User: The target is adenylate kinase from Katanobacteria: MMNRKSFIIIMGPQGSGKSTQASLLADYIGYKFISSGKYLRKLEGEGDPIGVKLSEYWKDGGLVPDELINEIMFSLFEKDVSNGFVIDGFPRNHSQLKVFLSYLNVNDWVLRAVVYLYVSEEECLKRIESRSKIEMRLDESPDSVKKRLSLYHLETEPLIAEYNSRGILKKINAEQSIKNIQSDIHSALGI

The starting design is a 63-residue minibinder: MDFFDSLDEEEREALRSLLAELGVSVDLFEFMANGTGSDTYKRFFERILRKFAPRLRAARRRR

A model of the two together, with the target as the first chain:
């Protein structure tokens, strides 16, 4: 198929508002919004062979192999009728990124931009705590959030160097209102 | 995999060079080639082979 597909990555730490901004951007430019975490949990709930595998890895406290994550995401990108995607939560590490970029290359698909939502660690924790109290969520402990932020800084944040070297990184101050962040994203993408 | 077995050493080296440029390990390529993955990995494997064809021709000319 000669469909040239286009990708925008939204990245940032937990609490940066990346899913909100990814959804708003996708709606604005007519791209399909993909949350990798949400999609993987959807597959787990469907009970097909892939869903069973995901459940087994997660129940035993194991990590889902990068190859399986990549296979799942690539299958989604190929099967969806959309020619444009805004992605939240993938790729998460250098192994996933290397294979993803190769996959785009051999398919003549393009990574159009990476929108990096910057929020200080202190502000991220503050926002997450406030949401938990307001929404009565008890599953987001401070230790769990701190661990996720540490993993983000260790595995995902280093990817910005690769994106920057390719000239596609758009760093956005996410310590602003939703509207102001959205406006800055539009300006950075020339839309 | 049958495809690797059909290549001589110079052809294998050309394929390894392509894989390195793509950031694809030989282990991943062999996983894709064995057909144990999904149709998605099979198509990925086939696209890699399509990019390899010019190098295979060049390697044979150097003999």
């Amino acid at each position: 198929m000669m469909n040239r597909k286009s990708f925008i990555i939204i990245m940032g730490p937990q609490g940066s508002g990346k899913s909100t901004q990814a959804s708003l951007l996708a709606d604005y430019i007519g791209y399909k919004f993909i949350s990798s975490g949400k999609y993987l949990r959807k597959l787990e709930g469907e009970g097909d062979p892939i869903g069973v595998k995901l459940s087994e890895y997660w129940k035993d406290g194991g990590l889902v192999p990068d190859e399986l994550i990549n296979e799942i995401m690539f299958s989604l990108f190929e099967k969806d009728v959309s020619n444009g995607f805004v992605i939240d939560g993938f790729p998460r590490n250098h192994s996933q990124l290397k294979v993803f970029l190769s996959y785009l290359n051999v398919n003549d698909w393009v990574l159009r931009a990476v929108v990096y939502l910057y929020v200080s660690e202190e502000e991220c924790l503050k926002r997450i705590e406030s949401r938990s109290k307001i929404e009565m969520r008890l599953d987001e402990s401070p230790d769990s959030v701190k661990k996720r932020l540490s993993l983000y800084h260790l595995e995902t944040e280093p990817l910005i160097a690769e994106y920057n070297s390719r000239g596609i990184l758009k760093k956005i101050n996410a310590e602003q209102s939703i509207k102001n962040i959205q406006s800055d994203i539009h300006s950075a993408l020339g839309i | 995999m049958d495809f690797f077995d059909s290549l001589d050493e110079e052809e294998r080296e050309a394929l390894r060079s392509l894989l390195a440029e793509l950031g694809v390990s030989v282990d991943l390529f062999e996983f894709m080639a064995n057909g144990t993955g999904s149709d998605t990995y099979k198509r990925f494997f086939e696209r890699i082979l399509r990019k390899f064809a010019p190098r295979l021709r060049a390697a044979r000319r150097r003999r």

How does it sit?

Advisor: Every structure and outcome here is computed, so gains and losses in binding are predictions rather than measurements. The binder lies against a mostly helical surface, chiefly through its fourth helix. At one end, its Ser38, Thr40 and Tyr41 meet the target's Glu67, Glu71, Phe74 and Ser75, and its Arg43 forms a salt bridge with Glu78. Further along, binder Phe44 rests against target Ser102, Tyr103 and Val106, while the binder's Leu22, Arg47 and Lys51 also gather around Val106. Binder Leu28 covers target Val99.

User: What happens in the first round, with binder Phe3 to Tyr?

Advisor: Predicted binding is improved. Neither ring keeps contact with the target from this first-helix position, so the effect seems indirect. Binder Leu22 switches its backbone hydrogen bond from target Ser102 to Asn105, binder Ile48 reaches Val106, and binder Lys51 gains a salt bridge to Asp108. This becomes the parent sequence, on which further changes are made.

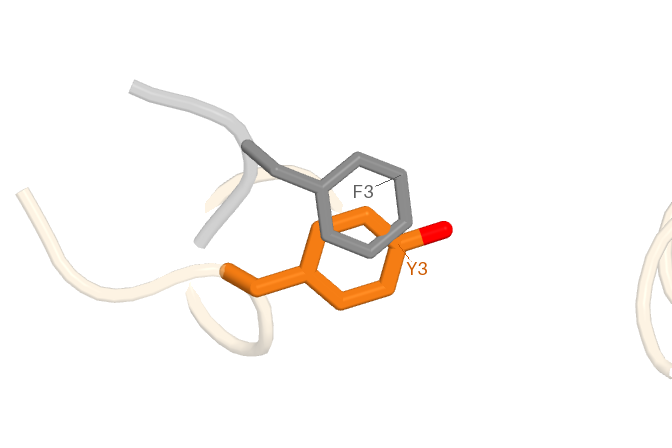
Phe3 to Tyr, with no target residue near enough to draw; close-ups show old side chains gray, new ones orange and target residues blue. Only one of the repeated predictions is pictured each time, with dashes for its possible hydrogen bonds; the text counts only contacts that most of the models share.

User: Next, Tyr41 to Leu with Phe44 to Tyr?

Advisor: The pair comes out far behind in the prediction, with no reliable placement on the target. Leucine cannot make Tyr41's hydrogen bond to the backbone of target Glu67, and tyrosine adds a hydroxyl where Phe44 lies against Tyr103 and Val106. Either could be costly.

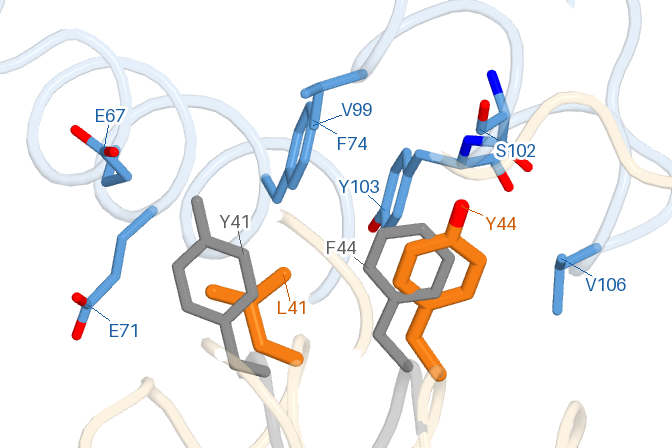
Tyr41 to Leu and Phe44 to Tyr, with target Glu67, Glu71, Tyr103 and Val106.

User: What about Phe44 to Pro and Arg47 to Lys?

Advisor: Predicted binding is greatly reduced, and the binder's position becomes uncertain. Proline removes the ring and tends to disrupt helices. Lysine keeps the charge but shortens Arg47, which links to target Glu78 and Asn107 in the parent sequence. This round cannot separate the effects.

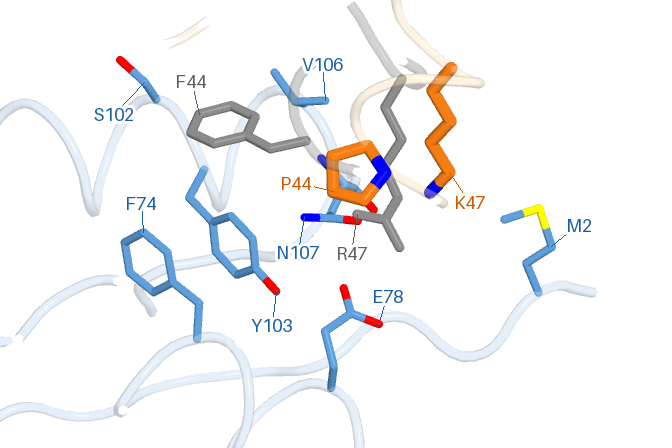
Phe44 to Pro and Arg47 to Lys, with target Glu78, Tyr103, Val106 and Asn107.

User: And Arg47 to Met with Lys51 to Phe?

Advisor: These are predicted to impair binding severely, leaving no dependable model of the complex. Both replacements could suit the nonpolar target Val106, but they cannot form the salt bridges to Glu78 and Asp108. The rim of this patch may need polar tips.

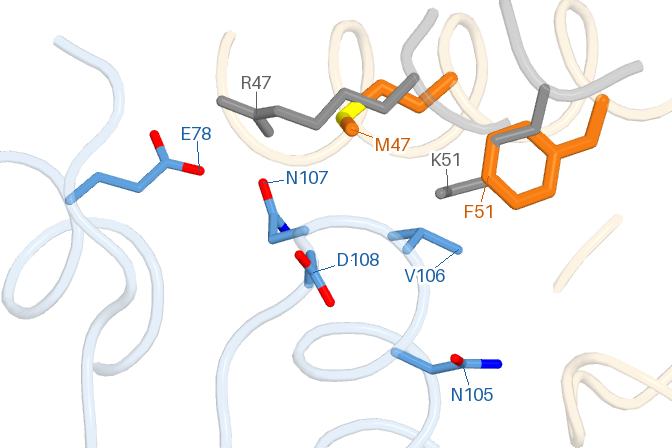
Arg47 to Met and Lys51 to Phe, with target Glu78, Val106 and Asp108.

User: How do Gly23 to Ser and Arg47 to Tyr fare?

Advisor: They fall far behind in the prediction, without a settled binding position. Gly23, in a binder loop, only grazes target Lys98, Ser102 and Asn105, but may allow a turn that serine resists. Tyrosine puts a stiff, neutral ring where a flexible, charged chain reached Asn107. Either might be responsible.

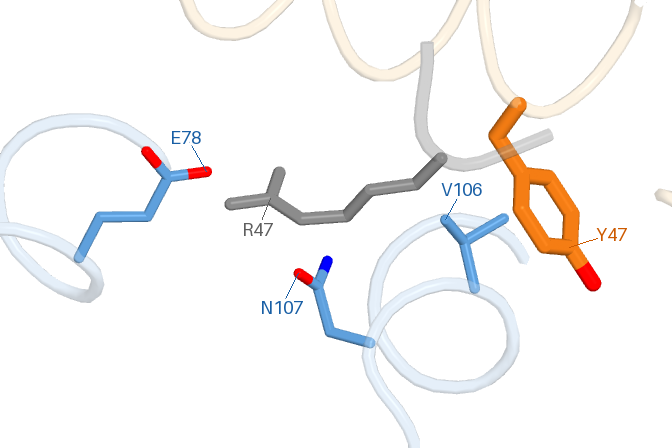
Arg47 to Tyr, with target Glu78, Val106 and Asn107.

User: Leu22 to Ile together with Phe44 to Trp?

Advisor: Predicted binding is sharply reduced, and no trustworthy arrangement emerges. Binder Leu22 nestles against target Asn105 and Val106, and isoleucine's branch near the backbone could upset that fit. Tryptophan may also be too bulky for the space beside Tyr103.

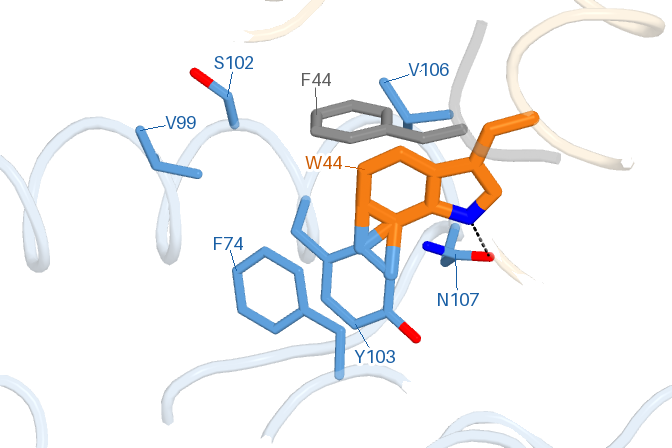
Phe44 to Trp, with target Ser102, Tyr103 and Val106.

User: What of Leu28 to Asn and Ile48 to Asp?

Advisor: The variant comes out far behind in the prediction and cannot be placed reliably. The original side chains cover target Val99 and Val106 respectively. Polar replacements probably suit those valines poorly, since they give up water without gaining hydrogen-bond partners there.

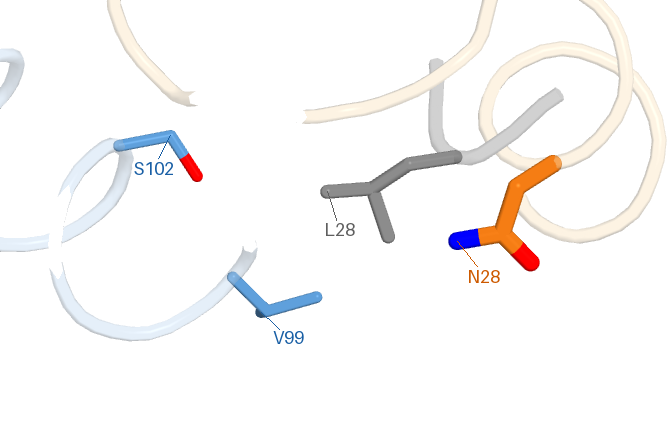
Leu28 to Asn, laid onto the parent sequence's pose, with target Val99 and Ser102.

User: Then Arg43 to Glu with Ile48 to Arg?

Advisor: Together they are predicted to impair binding heavily, and the docking is again unresolved. Glutamate would face target Glu78 with a like charge, replacing a salt bridge, while arginine brings charge to the nonpolar contact with Val106. Both are plausible causes.

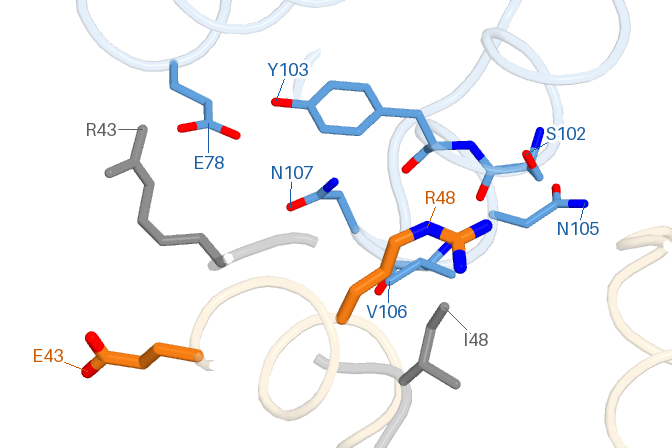
Arg43 to Glu and Ile48 to Arg, laid onto the parent sequence's pose, with target Glu78 and Val106.

User: What do Thr40 to Val and Arg47 to Lys do?

Advisor: Predicted binding is improved, and both join the parent sequence. Thr40 lay against target Glu71 and Phe74, whereas valine meets Phe74 and Ser75. Trading a hydroxyl for a methyl may suit that aromatic ring. Lys47 loses the Glu78 salt bridge but still touches Val106 and hydrogen-bonds to Asn107. Neither change can be credited alone, though lysine's acceptability here points to proline as the likelier problem earlier.

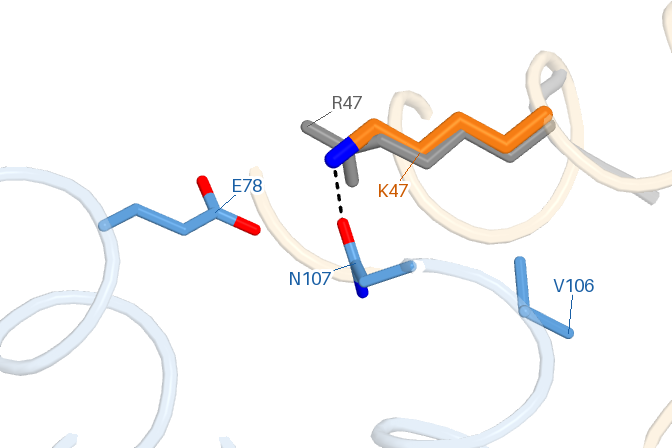
Arg47 to Lys, with target Glu78, Val106 and Asn107.

User: And Leu28 to Phe with Phe44 to Met?

Advisor: This pair comes out ahead in the prediction and is carried forward. The partners stay the same, with Phe28 against target Val99 and Met44 against Ser102, Tyr103 and Val106. A broader ring may cover Val99 better, or flexible methionine may fit its hollow more closely, but the contacts do not say which.

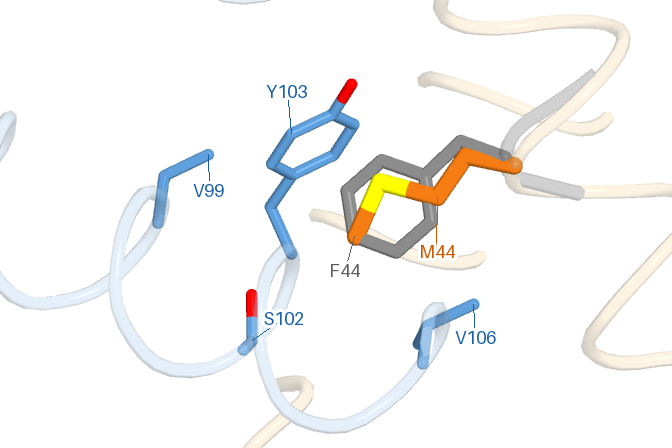
Phe44 to Met, with target Val99, Ser102, Tyr103 and Val106.

User: What about Leu15 to Ala alone?

Advisor: Predicted binding is greatly reduced, with no convincing placement. Leu15, in the binder's second helix, has no lasting contact with the target, so the interface does not explain this. It may support the binder's own fold.

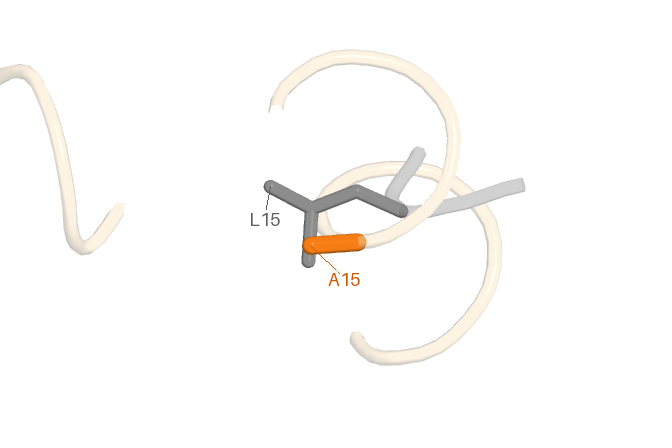
Leu15 to Ala, laid onto the parent sequence's pose, with no target residue near enough to draw.

User: Arg62 to Ala?

Advisor: Predicted binding is essentially unchanged, so the parent sequence stays. At the far end of the fourth helix, neither side chain engages the target.

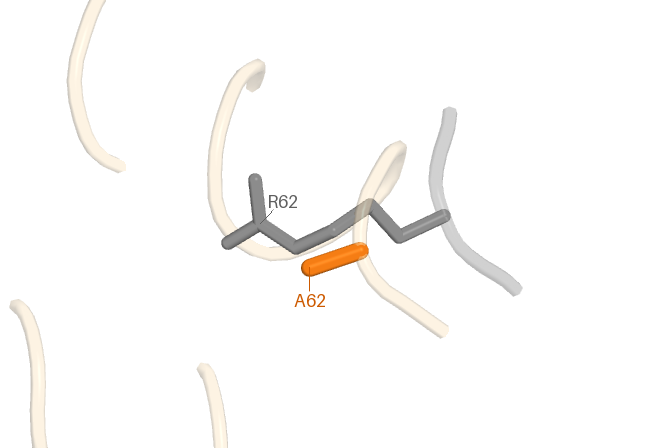
Arg62 to Ala, with no target residue in drawing range.

User: How about Ala20 to Arg?

Advisor: It comes out about level in the prediction and is not kept. This second-helix position holds no target contact before or after, so the added charge probably faces water.

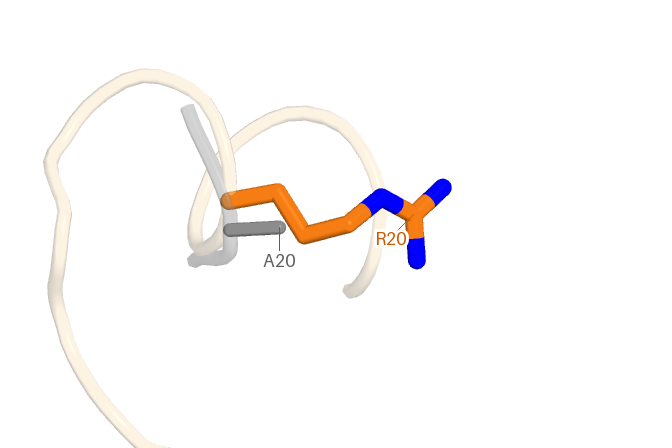
Ala20 to Arg, with no target residue close enough to show.

User: And Arg61 to Ala?

Advisor: The change is predicted to leave binding much the same, and is set aside. Like its neighbor Arg62, this residue is off the interface in either form.

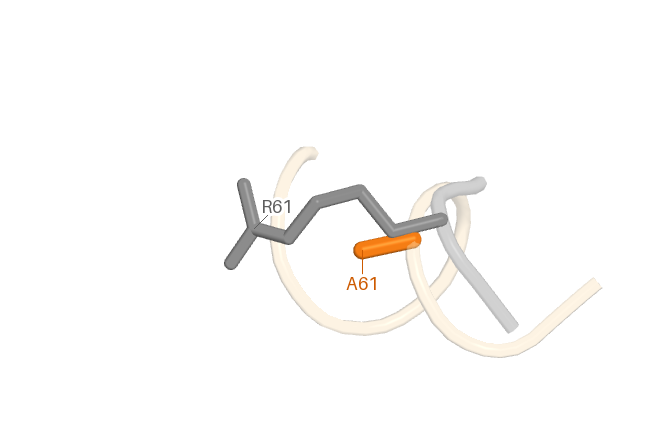
Arg61 to Ala, with no target residue near enough to appear.

User: What happens with Val40 to His?

Advisor: It is predicted to impair binding strongly. Histidine still meets target Glu71 and Phe74 but loses Ser75. Binder Phe31 leaves target Glu67, and Tyr41 trades its hydrogen bond with that residue's backbone for one with its side chain. Binder Gly23 gains a backbone hydrogen bond to Ser102. The larger, polar ring apparently shifts the binder out of a fit that compact valine allows.

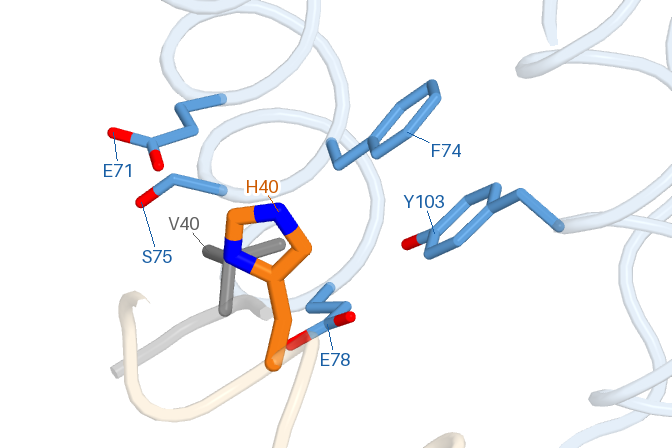
Val40 to His, with target Glu71, Phe74 and Ser75.

User: And Tyr41 to Leu by itself?

Advisor: That comes out behind in the prediction. In the parent sequence, Tyr41 hydrogen-bonds to target Glu67 and Glu71, including the backbone of Glu67, and lies against both and Phe74. Leucine only brushes Glu67. Binder Phe31, Val40 and Met44 also lose touch with Glu67, Ser75 and Val106 respectively, while Gly23 gains Ser102 and Val40 gains Tyr103. Tyrosine's reach and hydroxyl both seem to matter.

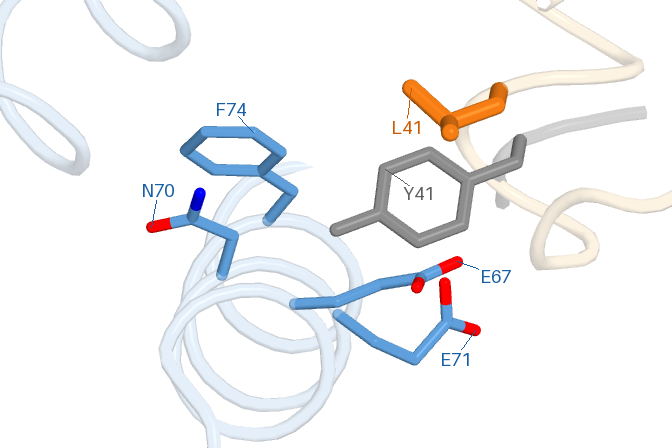
Tyr41 to Leu, with target Glu67, Asn70, Glu71 and Phe74.

User: What about Leu15 to Ala with Arg55 to Ala?

Advisor: Predicted binding is reduced by a wide margin. Neither position engages the target before or after, yet binder Leu22 loses its side-chain contacts with Asn105 and Val106. Since Leu15 to Ala is costly alone, a loosened second helix could be explanation enough, leaving Arg55's role unknown.

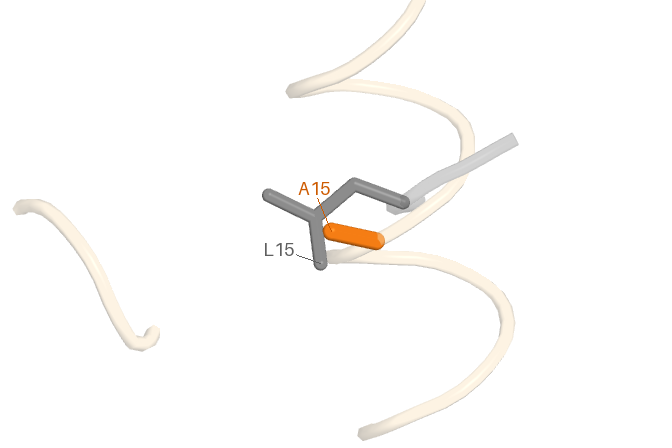
Leu15 to Ala, with the old binder laid onto the new pose and no target residue near enough to draw.

User: And Arg16 to Glu with Glu21 to Asp?

Advisor: Predicted binding is about unchanged, and the pair is not adopted. In the second helix, position 16 stays off the interface, and either acid at 21 only skims target Asn105.

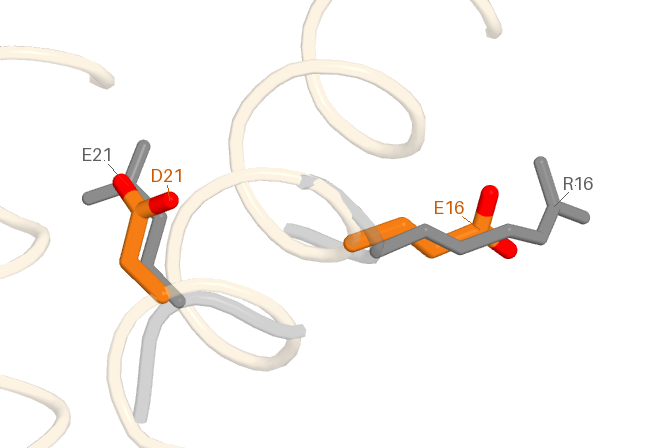
Arg16 to Glu and Glu21 to Asp, with no target residue close enough to draw.

User: Which design is best overall?

Advisor: The one combining Phe3 to Tyr, Leu28 to Phe, Thr40 to Val, Phe44 to Met and Arg47 to Lys. It comes out far ahead of the start in the prediction, with a confidently modelled interface.

Its sequence is: MDYFDSLDEEEREALRSLLAELGVSVDFFEFMANGTGSDVYKRMFEKILRKFAPRLRAARRRR

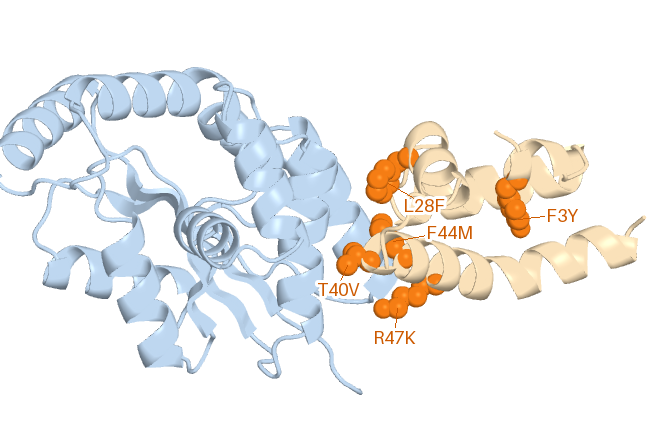
The final complex, with the target pale blue, the binder pale orange and side chains that differ from the start as orange spheres.

User: So what does this target want from a binder?

Advisor: The predictions favor nonpolar cover with polar links at the edges. Around target Glu67, Glu71 and Phe74, they favor a compact valine at binder position 40 and a hydrogen-bonding tyrosine at 41, flanked by Phe31 and Ser38. Over target Val99, Tyr103 and Val106, they favor hydrophobic side chains: Leu22, Phe28, Met44 and Ile48. At the rim, the binder's positively charged Arg43, Lys47 and Lys51 meet target Glu78, Asn107 and Asp108 respectively.

The clearest things to avoid are histidine at 40, leucine at 41 and trimming Leu15, even though it lies off the interface. With less certainty, because these were tested only in pairs, the predictions also disfavor polar or charged groups against the target's valines, proline or larger rings at 44, and removing or reversing the rim's positive charges.